User: What is the target?

Expert: It is 7,8-dihydroneopterin aldolase from cyanobacteria (Cyanophyceae), an enzyme of folate synthesis.

User: The binder is a nanobody, numbered sequentially along its chain.

Target: MDELVVRGIRAYGYTGFFDAEQELGQWFEVDMRVWVDLQPAGTSDQLGDTLDYSQAVQVVQTGIRQSRFRTIERLAADLCDRLFQHFPSLSELELTLRKLAPPIPDFSGDVSLVLRRSRP

Starting binder: QVKLQESGGGLVQPGESLTLSCAVSVRVSDLNDMGWYRQAPGKQREMVASININGIKIYLDSVKGRFTVSRDNTKNTVKLQMNSLKPEDTAIYYCNAIEETGYGANWYWGQGTQVTVSS

Predicted starting complex, target first:
């Protein structure tokens, strides 16, 4: 089973536990690893044709923009659901979701969640 | 600035179909996401169907296979075809658009149109 990796997917979203996060929003960043059954030998120039990574980026970006969840766990689960809905050939997905401006005093890093799912 | 006007709501029997339409005051190609939300009495507003600038569609699980979202760039409209309607589909349906800027995302809403599926 072949693996596709997409890093650095950014979109502005409104998921957050505090009311100010949901009102003001922030940038989120997603990396993803997807596992698909890619077409075998004989179509070497077409190795990535079964999953269009530009569409995967757009699915994630739309999901972030449309979300107003209280937790990044719920957002990550929703993004996985959207990807499975859009890509019937997708078998497994690992998604890393980063909150780029967490409202934590004296903290200059990020908060991230790694979520792994198999198609239900 | 961006104005959304819904039409096509009404009263129908279970199993019947309706088409909702949303007229948009700007080019729909200038909007990142468009779609339909609904709100039943006493419930929170929920996304029903979404279509992005490139035609990627996402549906609420309970309507997948029954509802189809589409857009017409030449008529500046977004439509929701609702087939096999059920009483639980009764709600106010809102057209929505999102325009992402460099500094955030602007959300636009229509006034809503009532869909009632009688028992």
């Amino acid at each position: 089973m072949d693996e596709l990796v997409v890093r650095g997917i950014r979109a502005y979203g409104y998921t957050g536990f505090f009311d100010a996060e949901q009102e003001l929003g922030q940038w989120f960043e997603v990396d993803m690893r997807v596992w698909v059954d890619l077409q075998p030998a004989g179509t070497s120039d077409q190795l990535g044709d079964t999953l269009d990574y530009s569409q995967a980026v757009q699915v994630v970006q739309t999901g972030i923009r449309q979300s107003r969840f209280r937790t990044i766990e719920r957002l990550a689960a929703d993004l996985c659901d959207r990807l499975f809905q859009h890509f019937p050939s997708l078998s497994e997905l690992e998604l890393t979701l980063r909150k780029l401006a967490p409202p934590i005093p004296d903290f200059s890093g990020d908060v991230s969640l790694v979520l792994r799912r198999s198609r239900p | 600035q961006v104005k959304l006007q819904e039409s096509g709501g009404g009263l129908v029997q279970p199993g019947e179909s309706l088409t909702l339409s949303c007229a948009v005051s700007v080019r729909v190609s200038d909007l990142n996401d468009m779609g339909w939300y609904r709100q039943a009495p006493g419930k929170q507003r929920e996304m029903v169907a979404s279509i992005n600038i490139n035609g990627i569609k996402i549906y609420l699980d309970s309507v997948k296979g029954r509802f189809t979202v589409s857009r017409d760039n030449t008529k500046n409209t977004v439509k929701l075809q609702m087939n096999s309607l059920k009483p639980e589909d009764t709600a106010i349906y809102y057209c929505n658009a999102i325009e992402e800027t460099g500094y955030g995302a602007n959300w636009y809403w229509g006034q809503g149109t009532q869909v009632t599926v009688s028992s």

Where is the site?

Expert: It spans the target's helical residues Q55 to Q66 and R82 to H86, plus strand residues Y12 and W27 and loop residue Y14. All structures and outcomes here are a model's best guesses, not measurements.

User: The first trial changes the binder with D33H and Y59Q. In CDR1, D33 hydrogen-bonds to target T62 and forms a salt bridge with R65; in CDR2, Y59's backbone bonds to Q85. Is this variant predicted to be a stronger binder?

Expert: No, it is predicted to be far weaker, with no reliable pose. Losing the negative charge beside R65 is a plausible cause, though Y59Q may contribute.

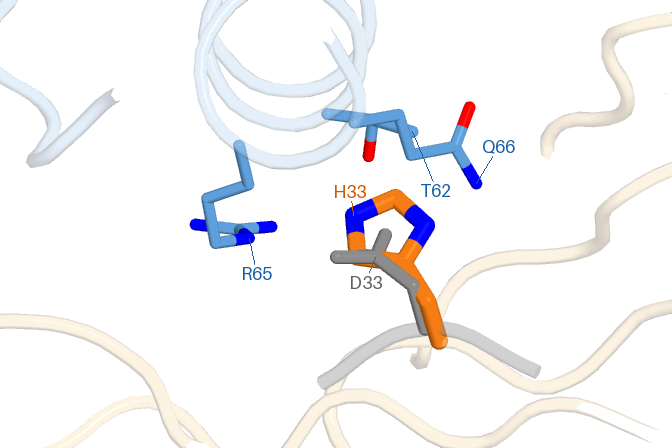
D33H overlaid on the starting pose near T62 and R65, with the old side chain gray, the new one orange and target residues blue. Dashes in these pictures mark polar contacts in a single prediction; the discussion ignores those that don't recur across predictions.

User: I56 in CDR2 rests against target Q55, Q58 and H86, and I98 in CDR3 against R65 and Q66. With I56L and I98N, what would you anticipate?

Expert: A steep predicted decline, with no dependable placement. Polar asparagine may replace I98's hydrophobic packing poorly, and leucine branches differently from isoleucine.

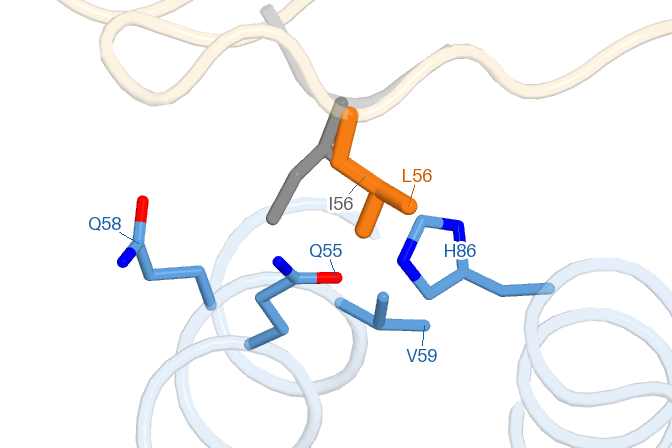
I56L overlaid on the starting pose near target Q55, Q58 and H86.

User: Next come I56V and, in CDR3, G104K, A105S and W107H. G104 grazes target Y12 and Y14, A105 packs against Y14 and bonds to it through its backbone, and W107 lies against Q66 and R68. Would this be expected to bind less well?

Expert: No, better binding is predicted, so this becomes the template, the design that substitutions build on. S105 adds a hydrogen bond to target Y12's backbone, H107 bonds to R65's backbone, and K104 touches Y12. V56 keeps Q58, while binder I58 shifts from R82 to V59 and T62. The new bonds may anchor CDR3, but no substitution is isolated.

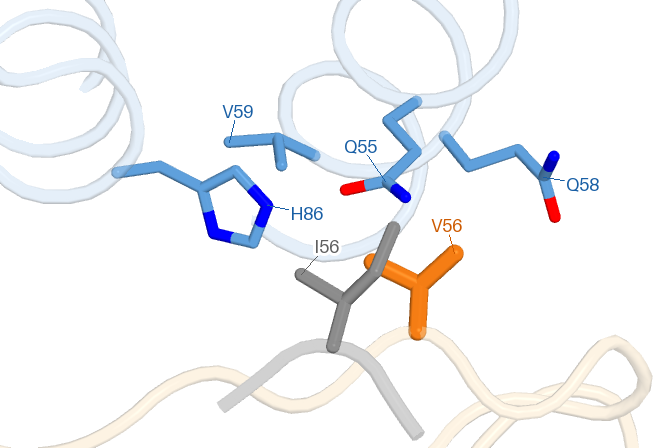
I56V beside target Q55, Q58, V59 and H86.

User: Binder N32 leans on target R65, and S50 hydrogen-bonds to Q66. Are N32S, S50D, K104R and S105T, the last two changing residues that touch Y12, predicted to let the binder engage more strongly?

Expert: No, far less strongly in the prediction, which settles on no pose. Threonine's extra methyl or a new charge beside Q66 might be responsible.

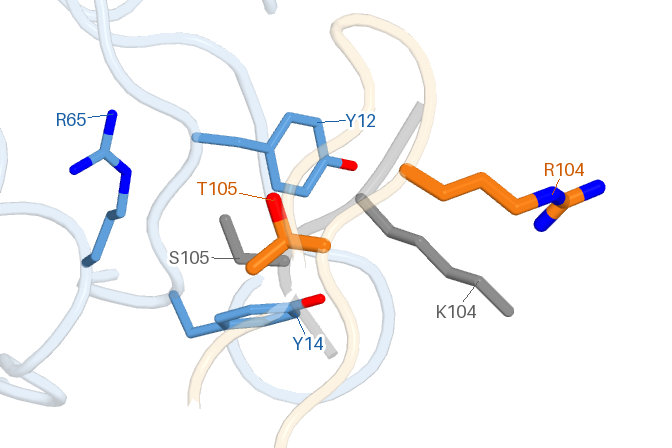
S105T and K104R overlaid on the template's pose near target Y12, Y14 and R65.

User: I53 in CDR2 has no steady target contact, and Y103 in CDR3 bonds to Y12 through its backbone. Tell me if I53S with Y103D compromises predicted binding.

Expert: It doesn't; predicted binding strengthens, and this is the new template. D103 keeps the backbone bond, S53 has no steady partner, and K104 leaves target Y12. The contacts don't explain the gain.

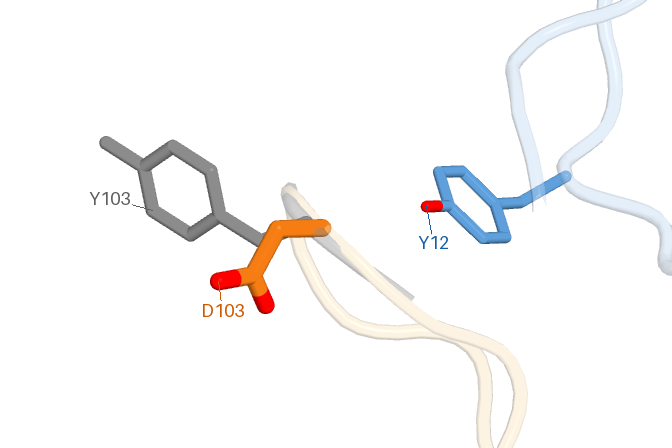
Y103D beside target Y12.

User: Binder N52 hydrogen-bonds to target Q58. E100 pairs with R65, bonds to Y12's backbone and lies against W27. Is the N52T, E100V variant modelled as a stronger binder?

Expert: No, it is predicted to be much weaker and cannot be placed confidently. Valine offers neither a salt bridge nor a side-chain hydrogen bond, so the link between target strand and helix probably suffers.

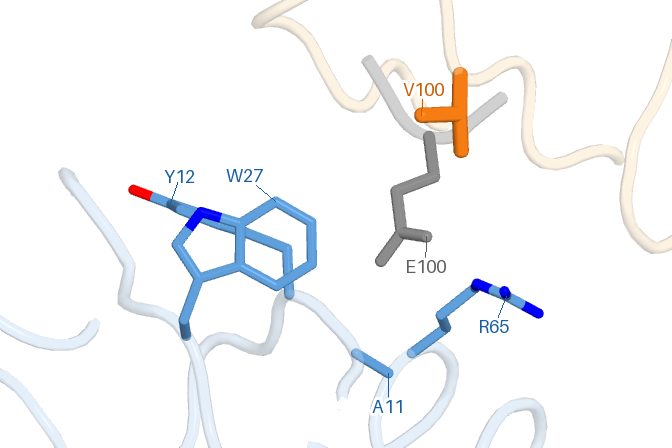
E100V overlaid on the template's pose near target Y12, W27 and R65.

User: The backbones of binder K57 and D103 bond to target H86 and Y12, respectively. What would you anticipate from K57A with D103Y?

Expert: A large predicted decline. A57 only brushes H86, while Y103 keeps its bond and S105 gains packing against Y14. Aspartate may suit 103 better than tyrosine, but K57A confounds the comparison.

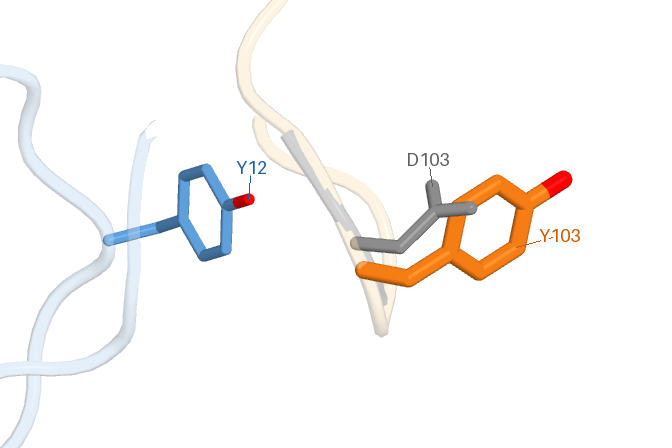
D103Y beside target Y12.

User: Binder N54 bonds to and packs against target Q58, and G102's backbone bonds to W27. S105 holds Y12 and Y14, and H107 holds R65. Would the N54S, G102V, S105T, H107E variant be predicted to bind less well than the template?

Expert: Yes, much weaker binding is predicted. S54 and V102 keep their bonds, and E107 gains a salt bridge with target R68. However, the bonds from 105 and 107 to the Y12 and R65 backbones disappear, along with 54's packing, and these may matter more.

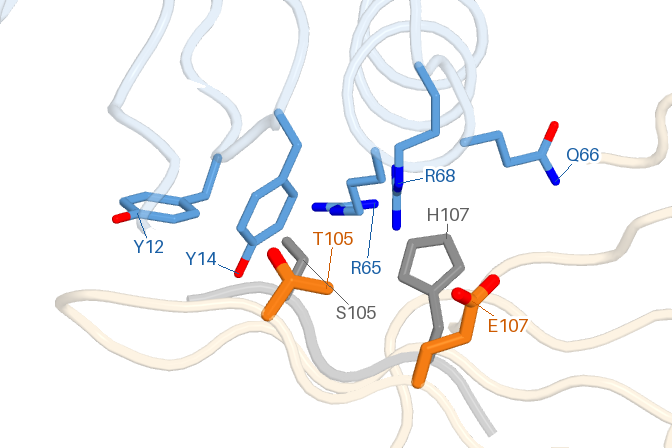
S105T and H107E beside target Y12, Y14, R65 and R68.

User: Will D33F and N52L, replacing polar partners of target T62, R65 and Q58, strengthen predicted engagement?

Expert: No, the model expects far weaker engagement and finds no credible pose. Neither hydrophobic side chain can hydrogen-bond, which likely leaves those target residues unsatisfied.

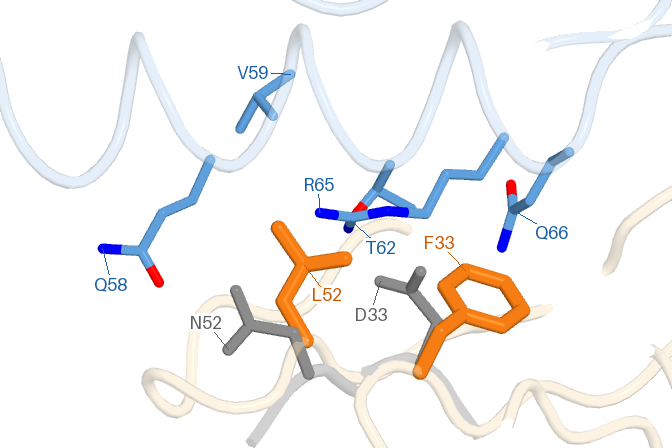
D33F and N52L overlaid on the template's pose near target Q58, T62 and R65.

User: Tell me if K57S and H107Q, at the residues bonded to target H86 and R65's backbone, compromise computed binding.

Expert: Yes, predicted binding is severely compromised. S57 merely skims H86, and Q107 skims R68. Binder G102 and S105 also lose their bonds to W27 and Y12, suggesting that CDR3 loosens more widely.

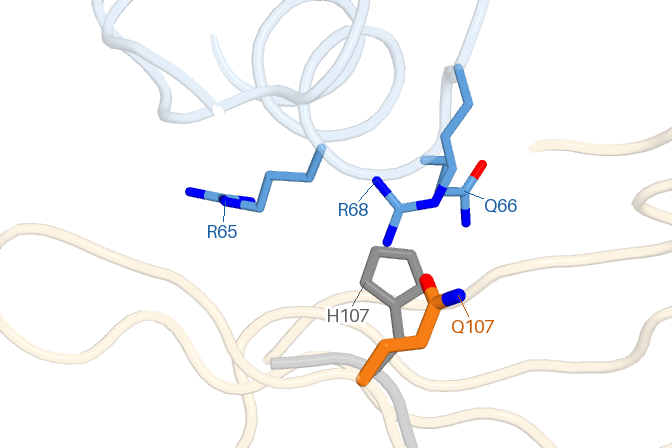
H107Q beside target R65, Q66 and R68.

User: Binder N32 touches target R65, N52 and N54 bond to Q58, and K57 to H86. Is the N32F, N52D, N54S, K57R variant expected to be a stronger binder?

Expert: No, it is modelled as far weaker, without a trustworthy pose. Altering both asparagines may disrupt the hold on Q58, and phenylalanine may crowd R65.

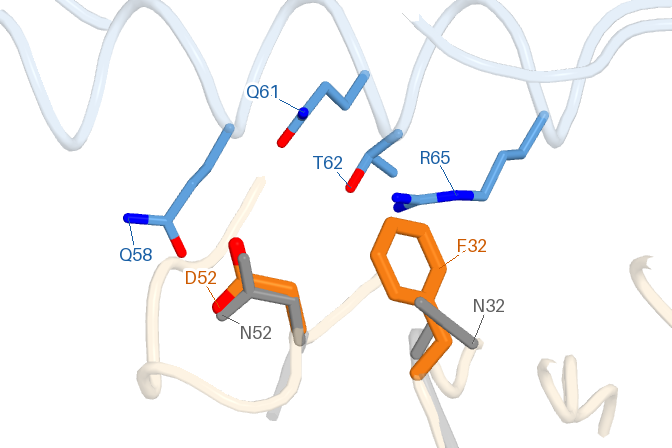
N32F and N52D overlaid on the template's pose near target Q58, T62 and R65.

User: What would you anticipate from D33F with K57Q, changing the partners of target T62, R65 and H86?

Expert: A sharp predicted decline. The binder adopts a different pose, with F33 against target A20, L24 and P103, and Q57 lacking steady contact. D33 may help specify the original orientation.

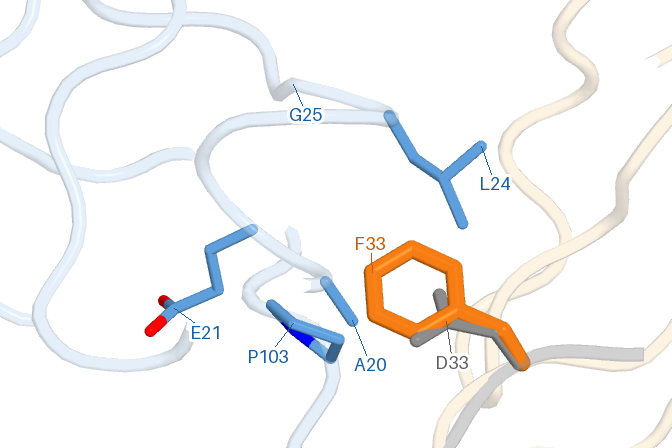
D33F near target A20, L24 and P103, with the old binder overlaid on the new pose.

User: D33 pairs with target R65, and S105 bonds to Y12 and Y14. Would D33E with S105Y be expected to bind less well?

Expert: Yes, far weaker binding is expected, and the pose is uncertain. Glutamate keeps the charge, so its extra length, tyrosine's bulk or both may fit badly.

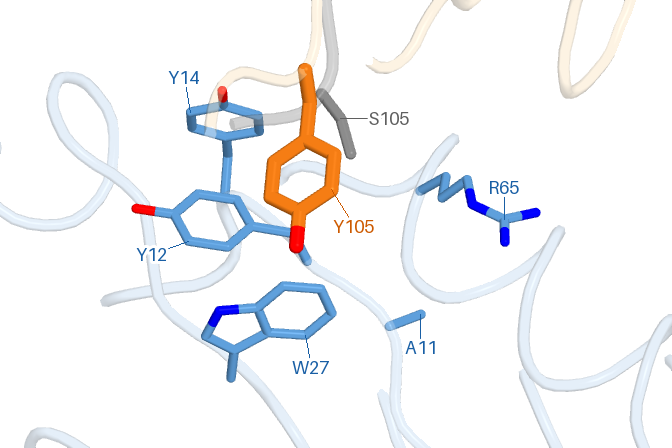
S105Y overlaid on the template's pose near target Y12, Y14 and R65.

User: V56 now rests against target Q55 and Q58, and D103's backbone bonds to Y12. Is V56F with D103Y predicted to engage more strongly?

Expert: No, much less strongly by prediction, with no firm placement. Phenylalanine may be too large against the helix, though D103Y also accompanied an earlier decline.

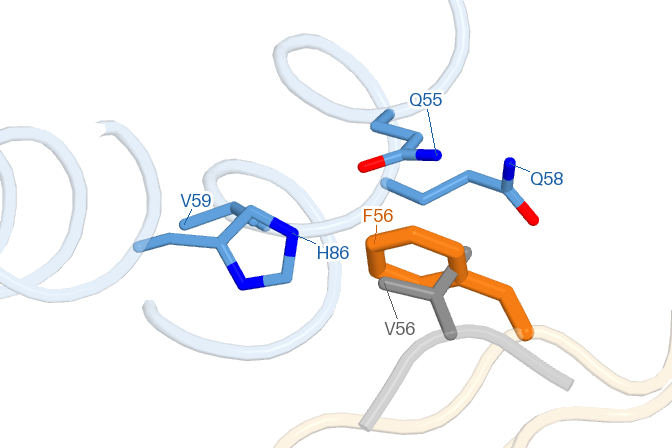
V56F beside target Q55, Q58 and H86.

User: V28 in CDR1 has no steady target contact, and G102's backbone bonds to W27. Tell me if V28L with G102E compromises modelled binding.

Expert: It doesn't; computed binding improves, making this the template. L28 still lacks a steady partner, and E102 keeps the backbone bond. Replacing glycine might stiffen CDR3, but the contacts reveal no cause.

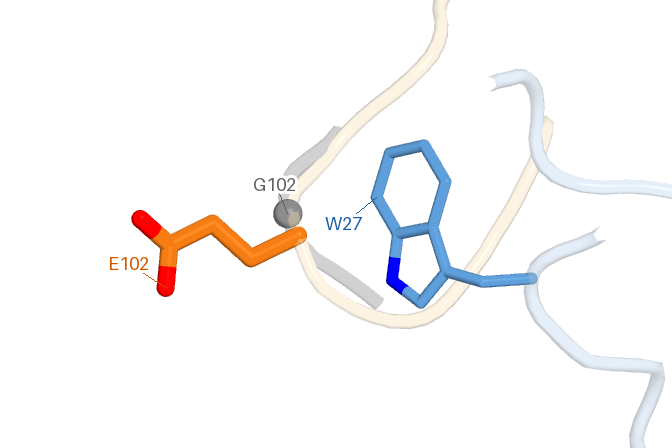
G102E beside target W27.

User: In CDR3, I98 touches target R65 and Q66, E100 links Y12 with R65, T101 grazes W27, and S105 holds Y12 and Y14. Is the I98H, E100Y, T101V, S105W variant computed to be stronger?

Expert: No, it is predicted to be far weaker, with no convincing pose. The salt bridge is impossible, and large rings probably crowd the space around target Y12.

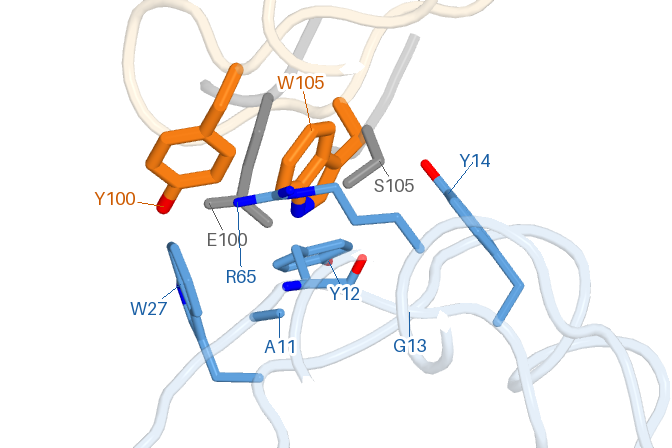
S105W and E100Y overlaid on the template's pose near target Y12, W27 and R65.

User: Suppose E100Y, T101Y and S105T alter those same contacts, while N54R replaces a partner of target Q58. What would you anticipate?

Expert: A major predicted decline, leaving the pose unresolved. Losing E100's carboxylate is a suspect, though the other substitutions could also hurt.

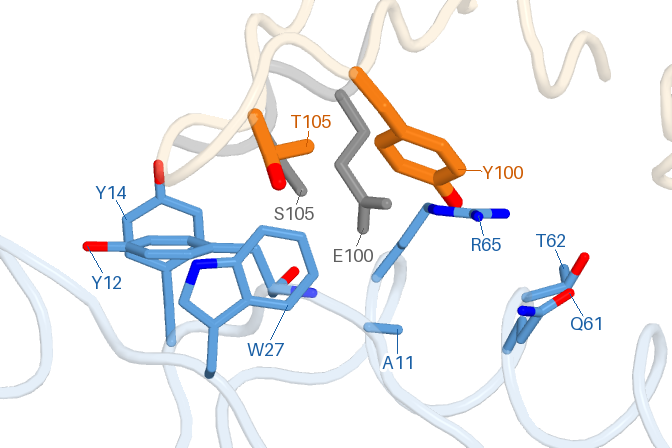
E100Y and S105T overlaid on the template's pose near target Y12, Y14 and R65.

User: K57 now only brushes target H86, and E102's backbone bonds to W27. I98 touches R65 and Q66, and S105 bonds to Y12 and Y14. Would the K57R, I98V, E102D, S105V variant be expected to bind less well?

Expert: Yes, much weaker binding is predicted. R57's backbone bonds to target H86 and D102 keeps W27, but V98 loses Q66. V105 packs against Y12, Y14 and R65 yet cannot bond to Y12's backbone, so packing seems a poor replacement for serine's hydroxyl.

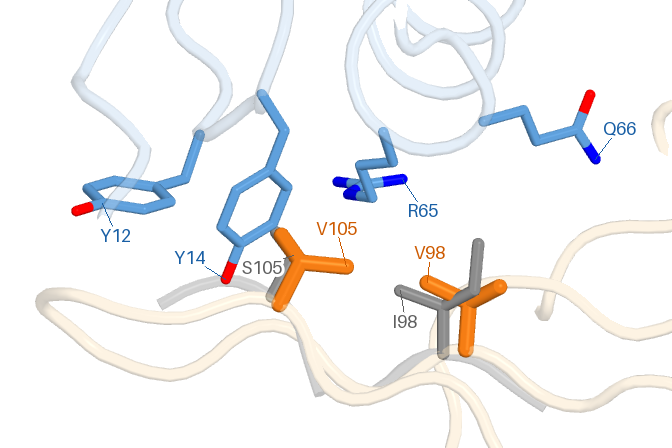
S105V and I98V beside target Y12, Y14, R65 and Q66.

User: Which design is best overall?

Expert: The last template, carrying V28L, I53S, I56V, G102E, Y103D, G104K, A105S and W107H. Its interface is confidently modelled, and its predicted binding is far better than the starting binder's.

Its sequence: QVKLQESGGGLVQPGESLTLSCAVSVRLSDLNDMGWYRQAPGKQREMVASINSNGVKIYLDSVKGRFTVSRDNTKNTVKLQMNSLKPEDTAIYYCNAIEETEDKSNHYWGQGTQVTVSS

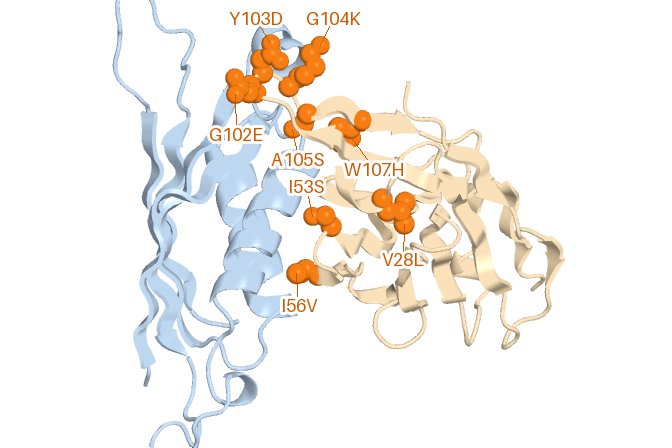
The final complex, with the target pale blue, the binder pale orange and side chains that differ from the start as orange spheres.

User: What does this target want from a binder?

Expert: Substitutions always came in groups, so individual preferences are inferences. The predictions favor acidic D33 and E100 around target R65, with N52 and N54 bonding to Q58 and S50 to Q66. Compact hydrophobic V56, I58 and I98 pack along that helix. In CDR3, the backbones of E102 and D103 engage target W27 and Y12, while small, polar S105 and H107 bond to the backbones of Y12 and R65.

The predictions disfavor removing the acids at 33 and 100, bulky rings at 56 or 105, hydrophobic replacements for hydrogen-bonding residues, and replacing K57 or reverting D103.